Scientist: A phenylalanine near the end of the target chain stands out, with the binder's second helix resting on it. The target is a TetR family transcriptional regulator from Acidimicrobiaceae, and the binder is a two-helix minibinder.

Target: MGRPKVAILSTVGIVKAAIEILDREGEDEFTLSRVADRLGVKTSSLYNHIRSKDELVELIREVVVEPIDTEAFRRLPWDEAMLVWARSYRSAFAAHPNSIKLLSTRAIRAPIVLQMYEQEVSSMVGAGWPVEDCVPVINAIENFILGSALDLVAPTVMIDTDGRSDEVPLLTKAVKRDDGKRADGAFEIGLTALIDGFRMRLRSFVDSFDDRS

Starting binder: DEIEIMEIVIEDELKNIEETIEEIEEAGDDDEKKKIYKKALKYHKKQLKNNLKRFKKLKKRSQ

Predicted structure:
């Protein structure tokens, strides 16, 4: 049975091929020539659809972050929304762990993604956050989320005391064999602590505003 | 600066109230979705009230 002609090249097809390269082969293999090779086209043909590698990265960002529940900030208080948002954010990046470095080390320019941040900031300032504190708080939580997403693809046993239990008896007791839940447990403990700390910080700002004459 | 930020916040809260009402109307027979957005509506109304009070304080302080 003969093969059909190569499908018409599209921006969606280019983005999908790029994500497949990232997921299977890692960031070091992500180049425009590699994307073109996977699609069976010349690299120059990609430029009919994208203006640069940077534009392709922003399109990849849109796909990777699309499952993140930013709408939680419309339906929940800022702190409850952050819990829902953080869990969805972690899941979105855990599905594409090889995209984390690529997306976290390049400036965010995609308008759809900037609107997601606008929703987050709007919720926070509406709750009484000074506008200048919103992005640092969001970034702090994001840095924690991304570390936790990487932890999900880390080995089940990260701290291996096998054969050395007598040398590190307290560590051995502290390490639990329920390592299938280790990353989730660490994430929830850390997320809860971060949100509790930020609740206290917001209360301080609100109290200071009320005390000004 | 603070006054301009509060104007944007109040406009966003009014938009959130409008959109939340639309979500309740669009939910139809989905009782769980209605419950979620009715709670959100109560929250947005309370937050609007608080921010209108803050806005009045800011305007008074700037006079």
């Amino acid at each position: 049975m003969g093969r059909p002609k190569v499908a018409i090249l599209s921006t969606v097809g280019i983005v999908k091929a790029a994500i497949e390269i990232l997921d299977r082969e890692g960031e070091d293999e992500f180049t425009l020539s590699r994307v073109a090779d996977r699609l069976g086209v010349k690299t120059s043909s990609l430029y009919n659809h994208i203006r640069s590698k940077d534009e392709l990265v922003e399109l990849i960002r849109e796909v990777v972050v699309e499952p993140i529940d930013t709408e939680a900030f419309r339906r929940l208080p800022w702190d409850e929304a952050m819990l829902v948002w953080a869990r969805s954010y972690r899941s979105a990046f855990a599905a594409h762990p090889n995209s984390i470095k690529l997306l976290s080390t390049r400036a965010i320019r995609a308008p759809i993604v900037l609107q997601m941040y606008e929703q987050e900031v709007s919720s926070m300032v509406g709750a009484g956050w000074p506008v200048e504190d919103c992005v640092p708080v969001i970034n702090a939580i994001e840095n924690f989320i991304l570390g936790s997403a990487l932890d999900l693809v880390a080995p089940t046993v990260m701290i291996d005391t096998d054969g050395r239990s007598d040398e590190v008896p307290l560590l051995t007791k502290a390490v639990k064999r329920d390592d299938g839940k280790r990353a989730d447990g660490a994430f929830e403990i850390g997320l809860t602590a971060l949100i509790d700390g930020f609740r206290m910080r917001l209360r301080s700002f609100v109290d200071s505003f009320d005390d000004r004459s | 600066d603070e006054i301009e930020i509060m104007e944007i916040v109040i406009e966003d809260e009014l938009k959130n109230i409008e959109e939340t009402i639309e979500e309740i109307e669009e939910a139809g027979d989905d009782d769980e979705k209605k419950k979620i957005y009715k709670k959100a509506l109560k929250y947005h109304k309370k937050q609007l009230k608080n921010n209108l009070k803050r806005f009045k304080k800011l305007k008074k302080r700037s006079q």

Colleague: That is the target's F209. All structures and binding effects here are computed, with no experimental measurement behind them. Edits are to the binder, and carry forward only when a round beats the running best.

Scientist: Round one is E19M/H44Q/L58Q. E19 salt-bridges the target's R74, H44 hydrogen-bonds to that arginine's backbone, and L58 lies against F209. What happens to the interaction?

Colleague: It is predicted to loosen greatly, with no reliable pose. Both ends of the interface are probably weakened at once.

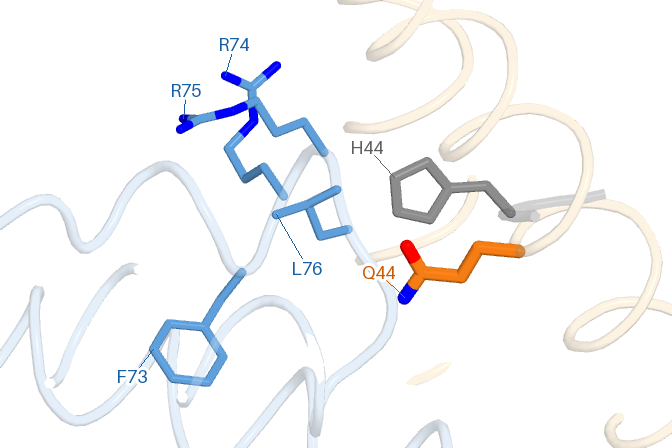
H44Q overlaid on the earlier pose near target R74 and R75, with the old side chain gray, the new orange and the target blue. Only one of the repeated predictions is pictured each time, with dashes for its possible hydrogen bonds; some don't hold up in repeat predictions, and the text doesn't count them.

Scientist: How does I5V/Y37F/R61W alter things? I5 touches target V131, Y37 touches R75, and R61 hydrogen-bonds to the backbone of F209 and R212.

Colleague: Predicted binding is enhanced, giving a new running best. V5 keeps V131, F37 leaves R75, and W61 lies against F209, R212 and S213. The binder's E23 also pairs with R74. Removing a positive charge beside R212 may help, though no edit is isolated.

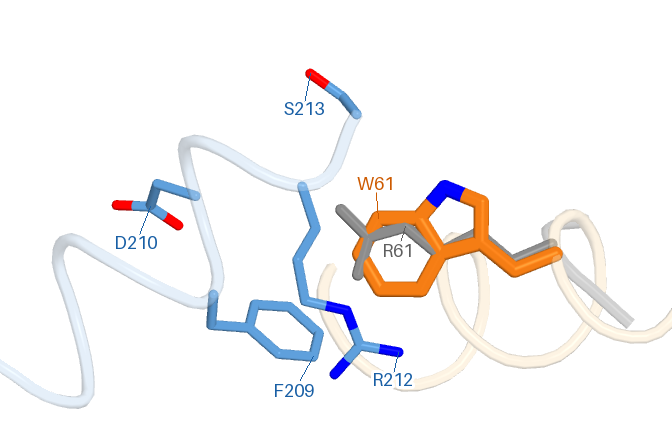
R61W with target F209, R212 and S213.

Scientist: E2 pairs with target R212, V9 rests on V125, and I36 grazes R75. Is E2Y/V9W/I36D expected to enhance or reduce affinity?

Colleague: To reduce it sharply, with no trustworthy pose. The salt bridge cannot form, and tryptophan may be too big for valine's place.

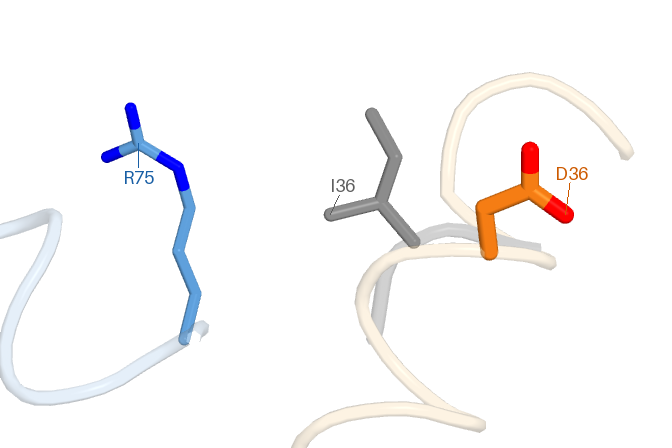
I36D overlaid on the earlier pose near target R75.

Scientist: Would E2D/I36Q/R54A be better or worse? Besides E2 and I36, it changes R54, which lies on F209.

Colleague: Much worse in the prediction, and the placement is uncertain. Shorter side chains may fall short of R212 and F209.

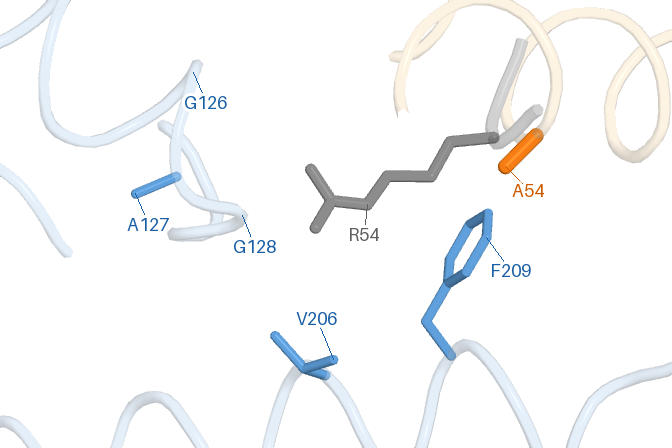
R54A overlaid on the earlier pose near target G126 and F209.

Scientist: What does K39A/A40S/Q47M do? K39 has no lasting contact, A40 touches target R75, and Q47 hydrogen-bonds to the G126 backbone.

Colleague: The modelled interaction loosens badly, with no dependable pose. Methionine cannot donate that hydrogen bond, but the cause is unclear.

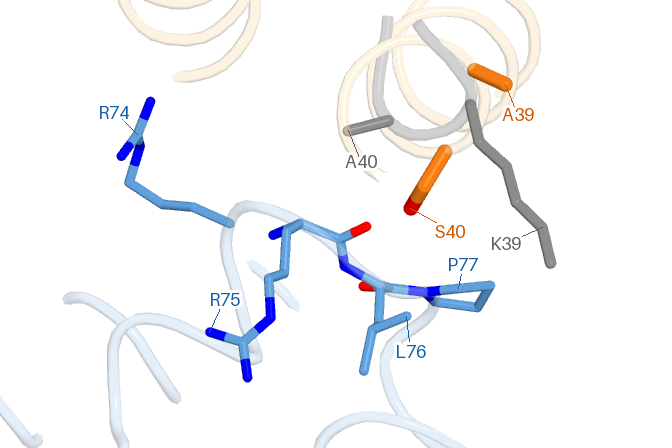
A40S/K39A overlaid on the earlier pose near target R75 and L76.

Scientist: V9 sits on target V125, E13 brushes G126, and Y43 covers L76 and P77. How does V9N/E13A/Y43F change binding?

Colleague: It is predicted to diminish greatly, without a settled pose. Polar asparagine may suit the hydrophobic V125 poorly.

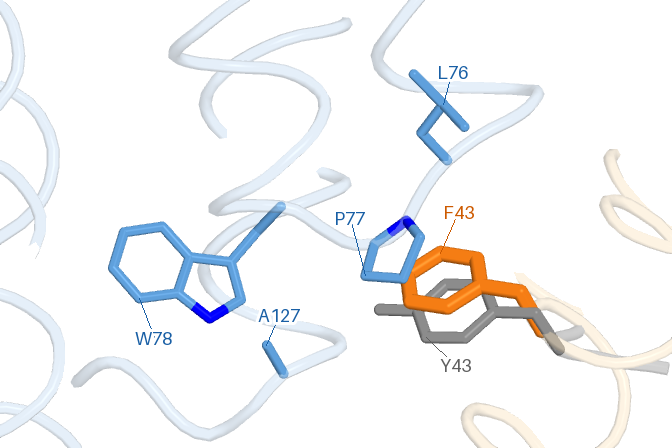
Y43F overlaid on the earlier pose near target L76 and P77.

Scientist: E19Y/H44D/W61L changes two partners of R74 and the tryptophan on F209. Enhancing or reducing?

Colleague: Expected to be strongly reducing. Y19 leans on R74, but D44 loses the backbone bond, L61 loses F209, and E23's salt bridge goes. These losses seem to outweigh new hydrogen bonds from the binder's N16 and K57.

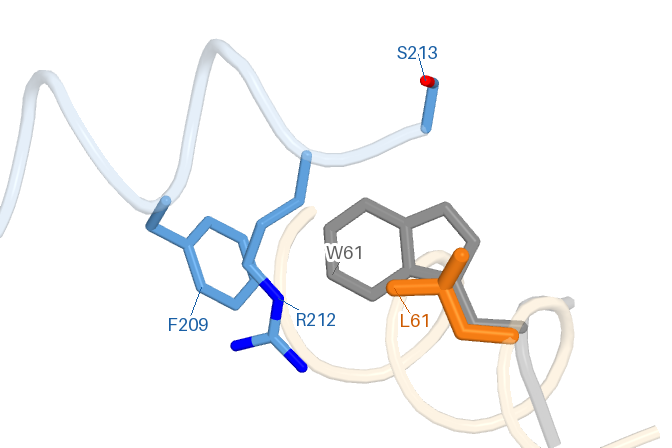
W61L with target F209, R212 and S213.

Scientist: E23 pairs with R74, while R54 and K57 lie on F209. Would E23W/R54D/K57L be better or worse?

Colleague: Far worse, by prediction, with no convincing pose. Long basic side chains can lay their carbon stems along an aromatic ring, which aspartate probably cannot imitate.

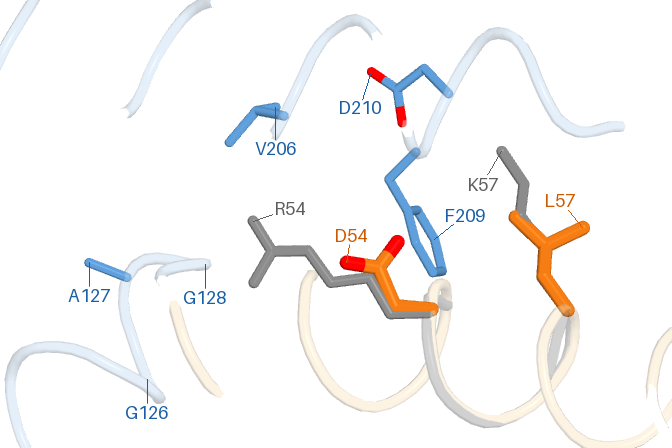
R54D/K57L overlaid on the earlier pose near target F209 and D210.

Scientist: What does E19I/I21R/A40S do? E19 pairs with R74, I21 has no regular target contact, and A40 touches R75.

Colleague: It is predicted to tighten the interaction and becomes the running best. I19 and N16 nestle against R74, T20 hydrogen-bonds to it, and S40 bonds to the R75 backbone. E23 ends up near the target's like-charged E71, but the closer fit around R74 may compensate. A40S also appeared in round five, so the accompanying edits matter.

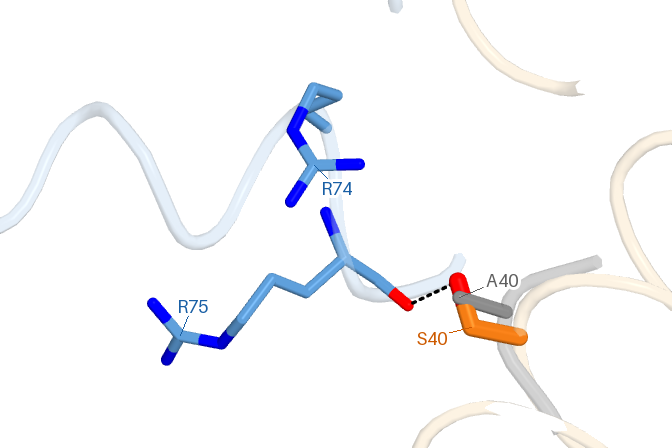
A40S with target R74 and R75.

Scientist: How does D1S/E13I/E22Q alter binding? None of these holds a consistent contact now.

Colleague: The computed interaction is enhanced, so all three stay. The new residues make no lasting contacts either, but the binder's N51 settles against G126, and E23 no longer crowds E71. Shedding negative charge might help, though any effect looks indirect.

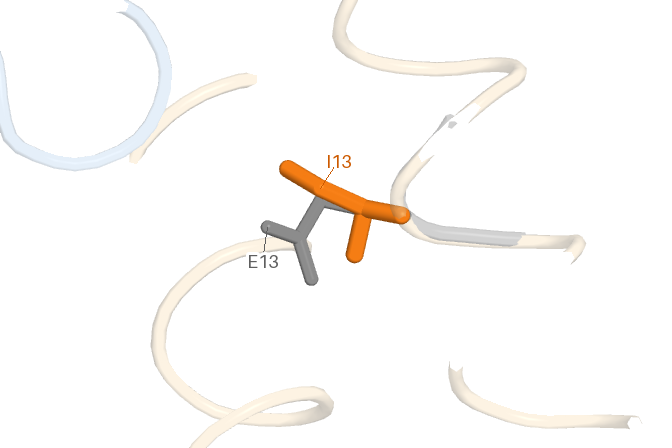
E13I, with no target residue near enough to draw.

Scientist: M6 has no stable contact, while S40 and Q47 bond to the backbone at R75 and G126. Is M6T/S40T/Q47L enhancing or reducing?

Colleague: Expected to be enhancing, and it becomes the running best. T40 keeps its hydrogen bond and also presses on R75, plausibly through its extra methyl. T6 stays off the target, L47 only skims G126 and A127, and N51 and R54 lose some contact with G126, so the contacts explain the gain only partly.

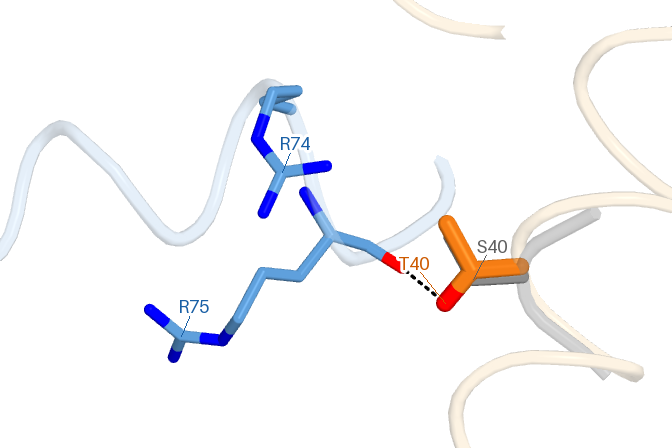
S40T with target R74 and R75.

Scientist: Would E2D/E23R/R54K be better or worse? The old residues meet R212, R74 and F209, respectively.

Colleague: Predicted to be much worse, with no reliable placement. R23 would probably repel R74, and even the conservative swaps alter reach or shape.

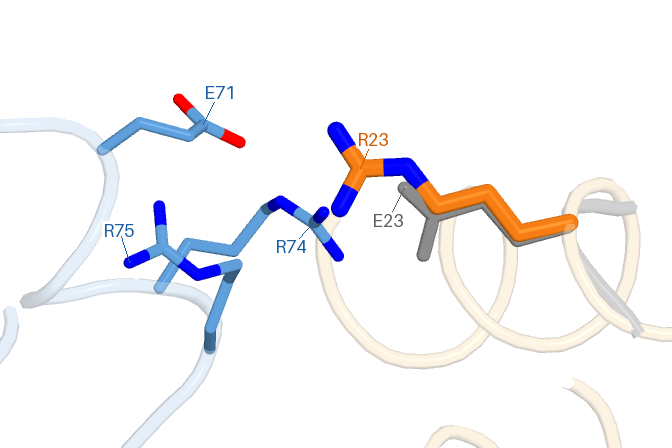
E23R overlaid on the earlier pose near target E71 and R74.

Scientist: Y43 covers L76 and P77, L47 skims G126 and A127, and N51 bonds to the G126 backbone. What does Y43H/L47F/N51D do?

Colleague: Modelled binding loosens greatly. H43 adds R75 and F47 adds P77, but D51 touches G126 without the hydrogen bond. Aspartate has no amide to donate one, which may outweigh the extra packing.

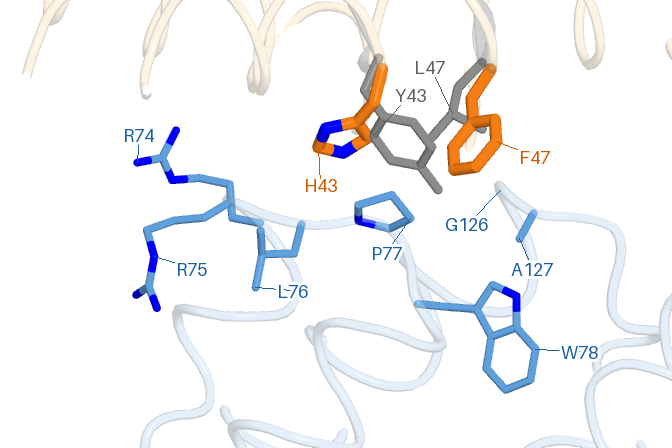
Y43H/L47F with target R75, L76, P77 and G126.

Scientist: How does L47F/R54A/L58F change things? L47 is lightly engaged near G126, and the other two rest on F209.

Colleague: The predicted interaction is greatly diminished. F47 meets P77, and A54 and F58 still touch F209, but the E2–R212 and K57–D210 salt bridges disappear. The larger rings may nudge the helices out of position.

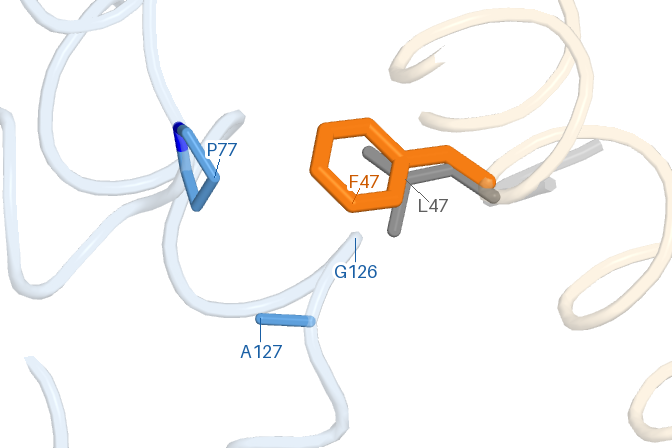
L47F with target P77, G126 and A127.

Scientist: E2A/L47F/N51V replaces R212's salt-bridge partner and two neighbours of G126. Enhancing or reducing?

Colleague: Expected to be heavily reducing, with no credible pose. Alanine and valine cannot supply the old polar links, a likely cost.

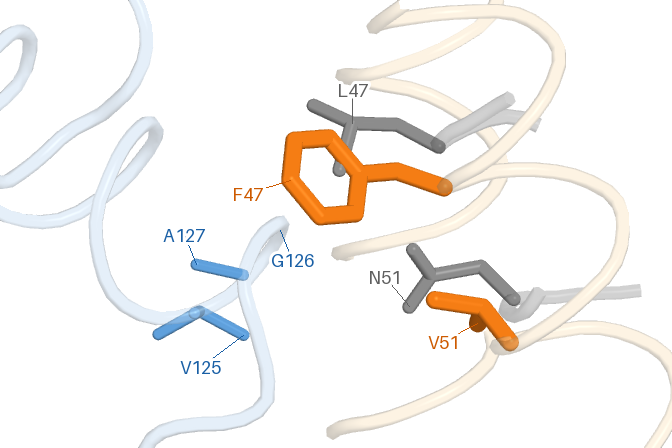
L47F/N51V overlaid on the earlier pose near target G126 and A127.

Scientist: N16 and H44 contact R74, and Y43 covers L76 and P77. Would N16Y/Y43W/H44Y be better or worse?

Colleague: Far worse as modelled, and the binder sits differently. Y16 moves to P77 and W78, W43 to the F209 region, and Y44 to A127. The original arrangement probably cannot accommodate so much bulk.

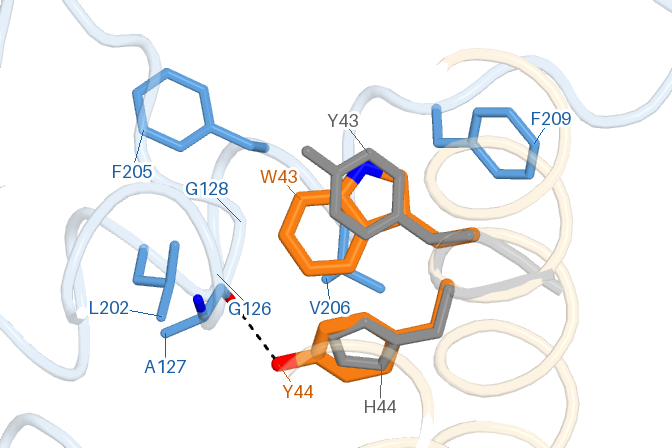
Y43W/H44Y near target A127 and F209, with the old binder overlaid on the new pose.

Scientist: What does I19V/E23F/N51G do? I19 and E23 hold R74, and N51 bonds to G126.

Colleague: It is predicted to loosen binding greatly. None of the replacements keeps a contact, and N16 and T20 also release R74, suggesting that this cluster works as a unit.

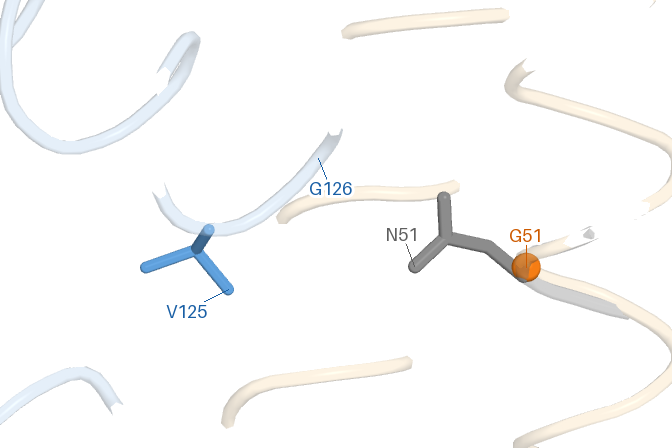
N51G with target V125 and G126.

Scientist: Which design is best overall?

Colleague: Round eleven's, which also carries the edits of rounds two, nine and ten. It is predicted to bind far better than the start, with a confidently modelled interface.

Final binder: SEIEVTEIVIEDILKNIEITRQEIEEAGDDDEKKKIFKKTLKYHKKLLKNNLKRFKKLKKWSQ

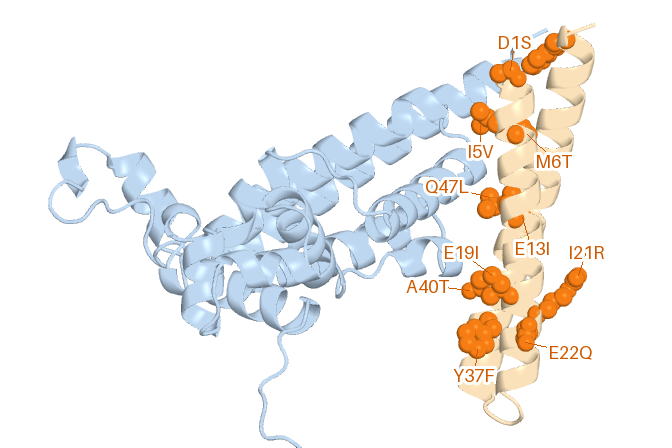
The final complex, with the target pale blue, the binder pale orange and changed side chains as orange spheres.

Scientist: So what does this target want?

Colleague: The predictions favor surrounding its R74 with the binder's acidic E23, hydrogen-bonding T20 and H44, and close-fitting N16 and I19. Next door, they favor a small hydroxyl residue at 40 for R75, and Y43 over L76 and P77. In the middle, compact V5 and V9 meet V131 and V125, D12 bonds to S122, and N51's amide reaches the G126 backbone. At the other end, R54, K57, L58 and aromatic W61 cover F209, while E2 and K57 pair with R212 and D210.

They disfavor replacing E2, V9, E23, Y43, H44, N51 or R54, or putting phenylalanine at 47. Every such round is predicted to be far worse, though with edits arriving in groups, no single one can take the blame.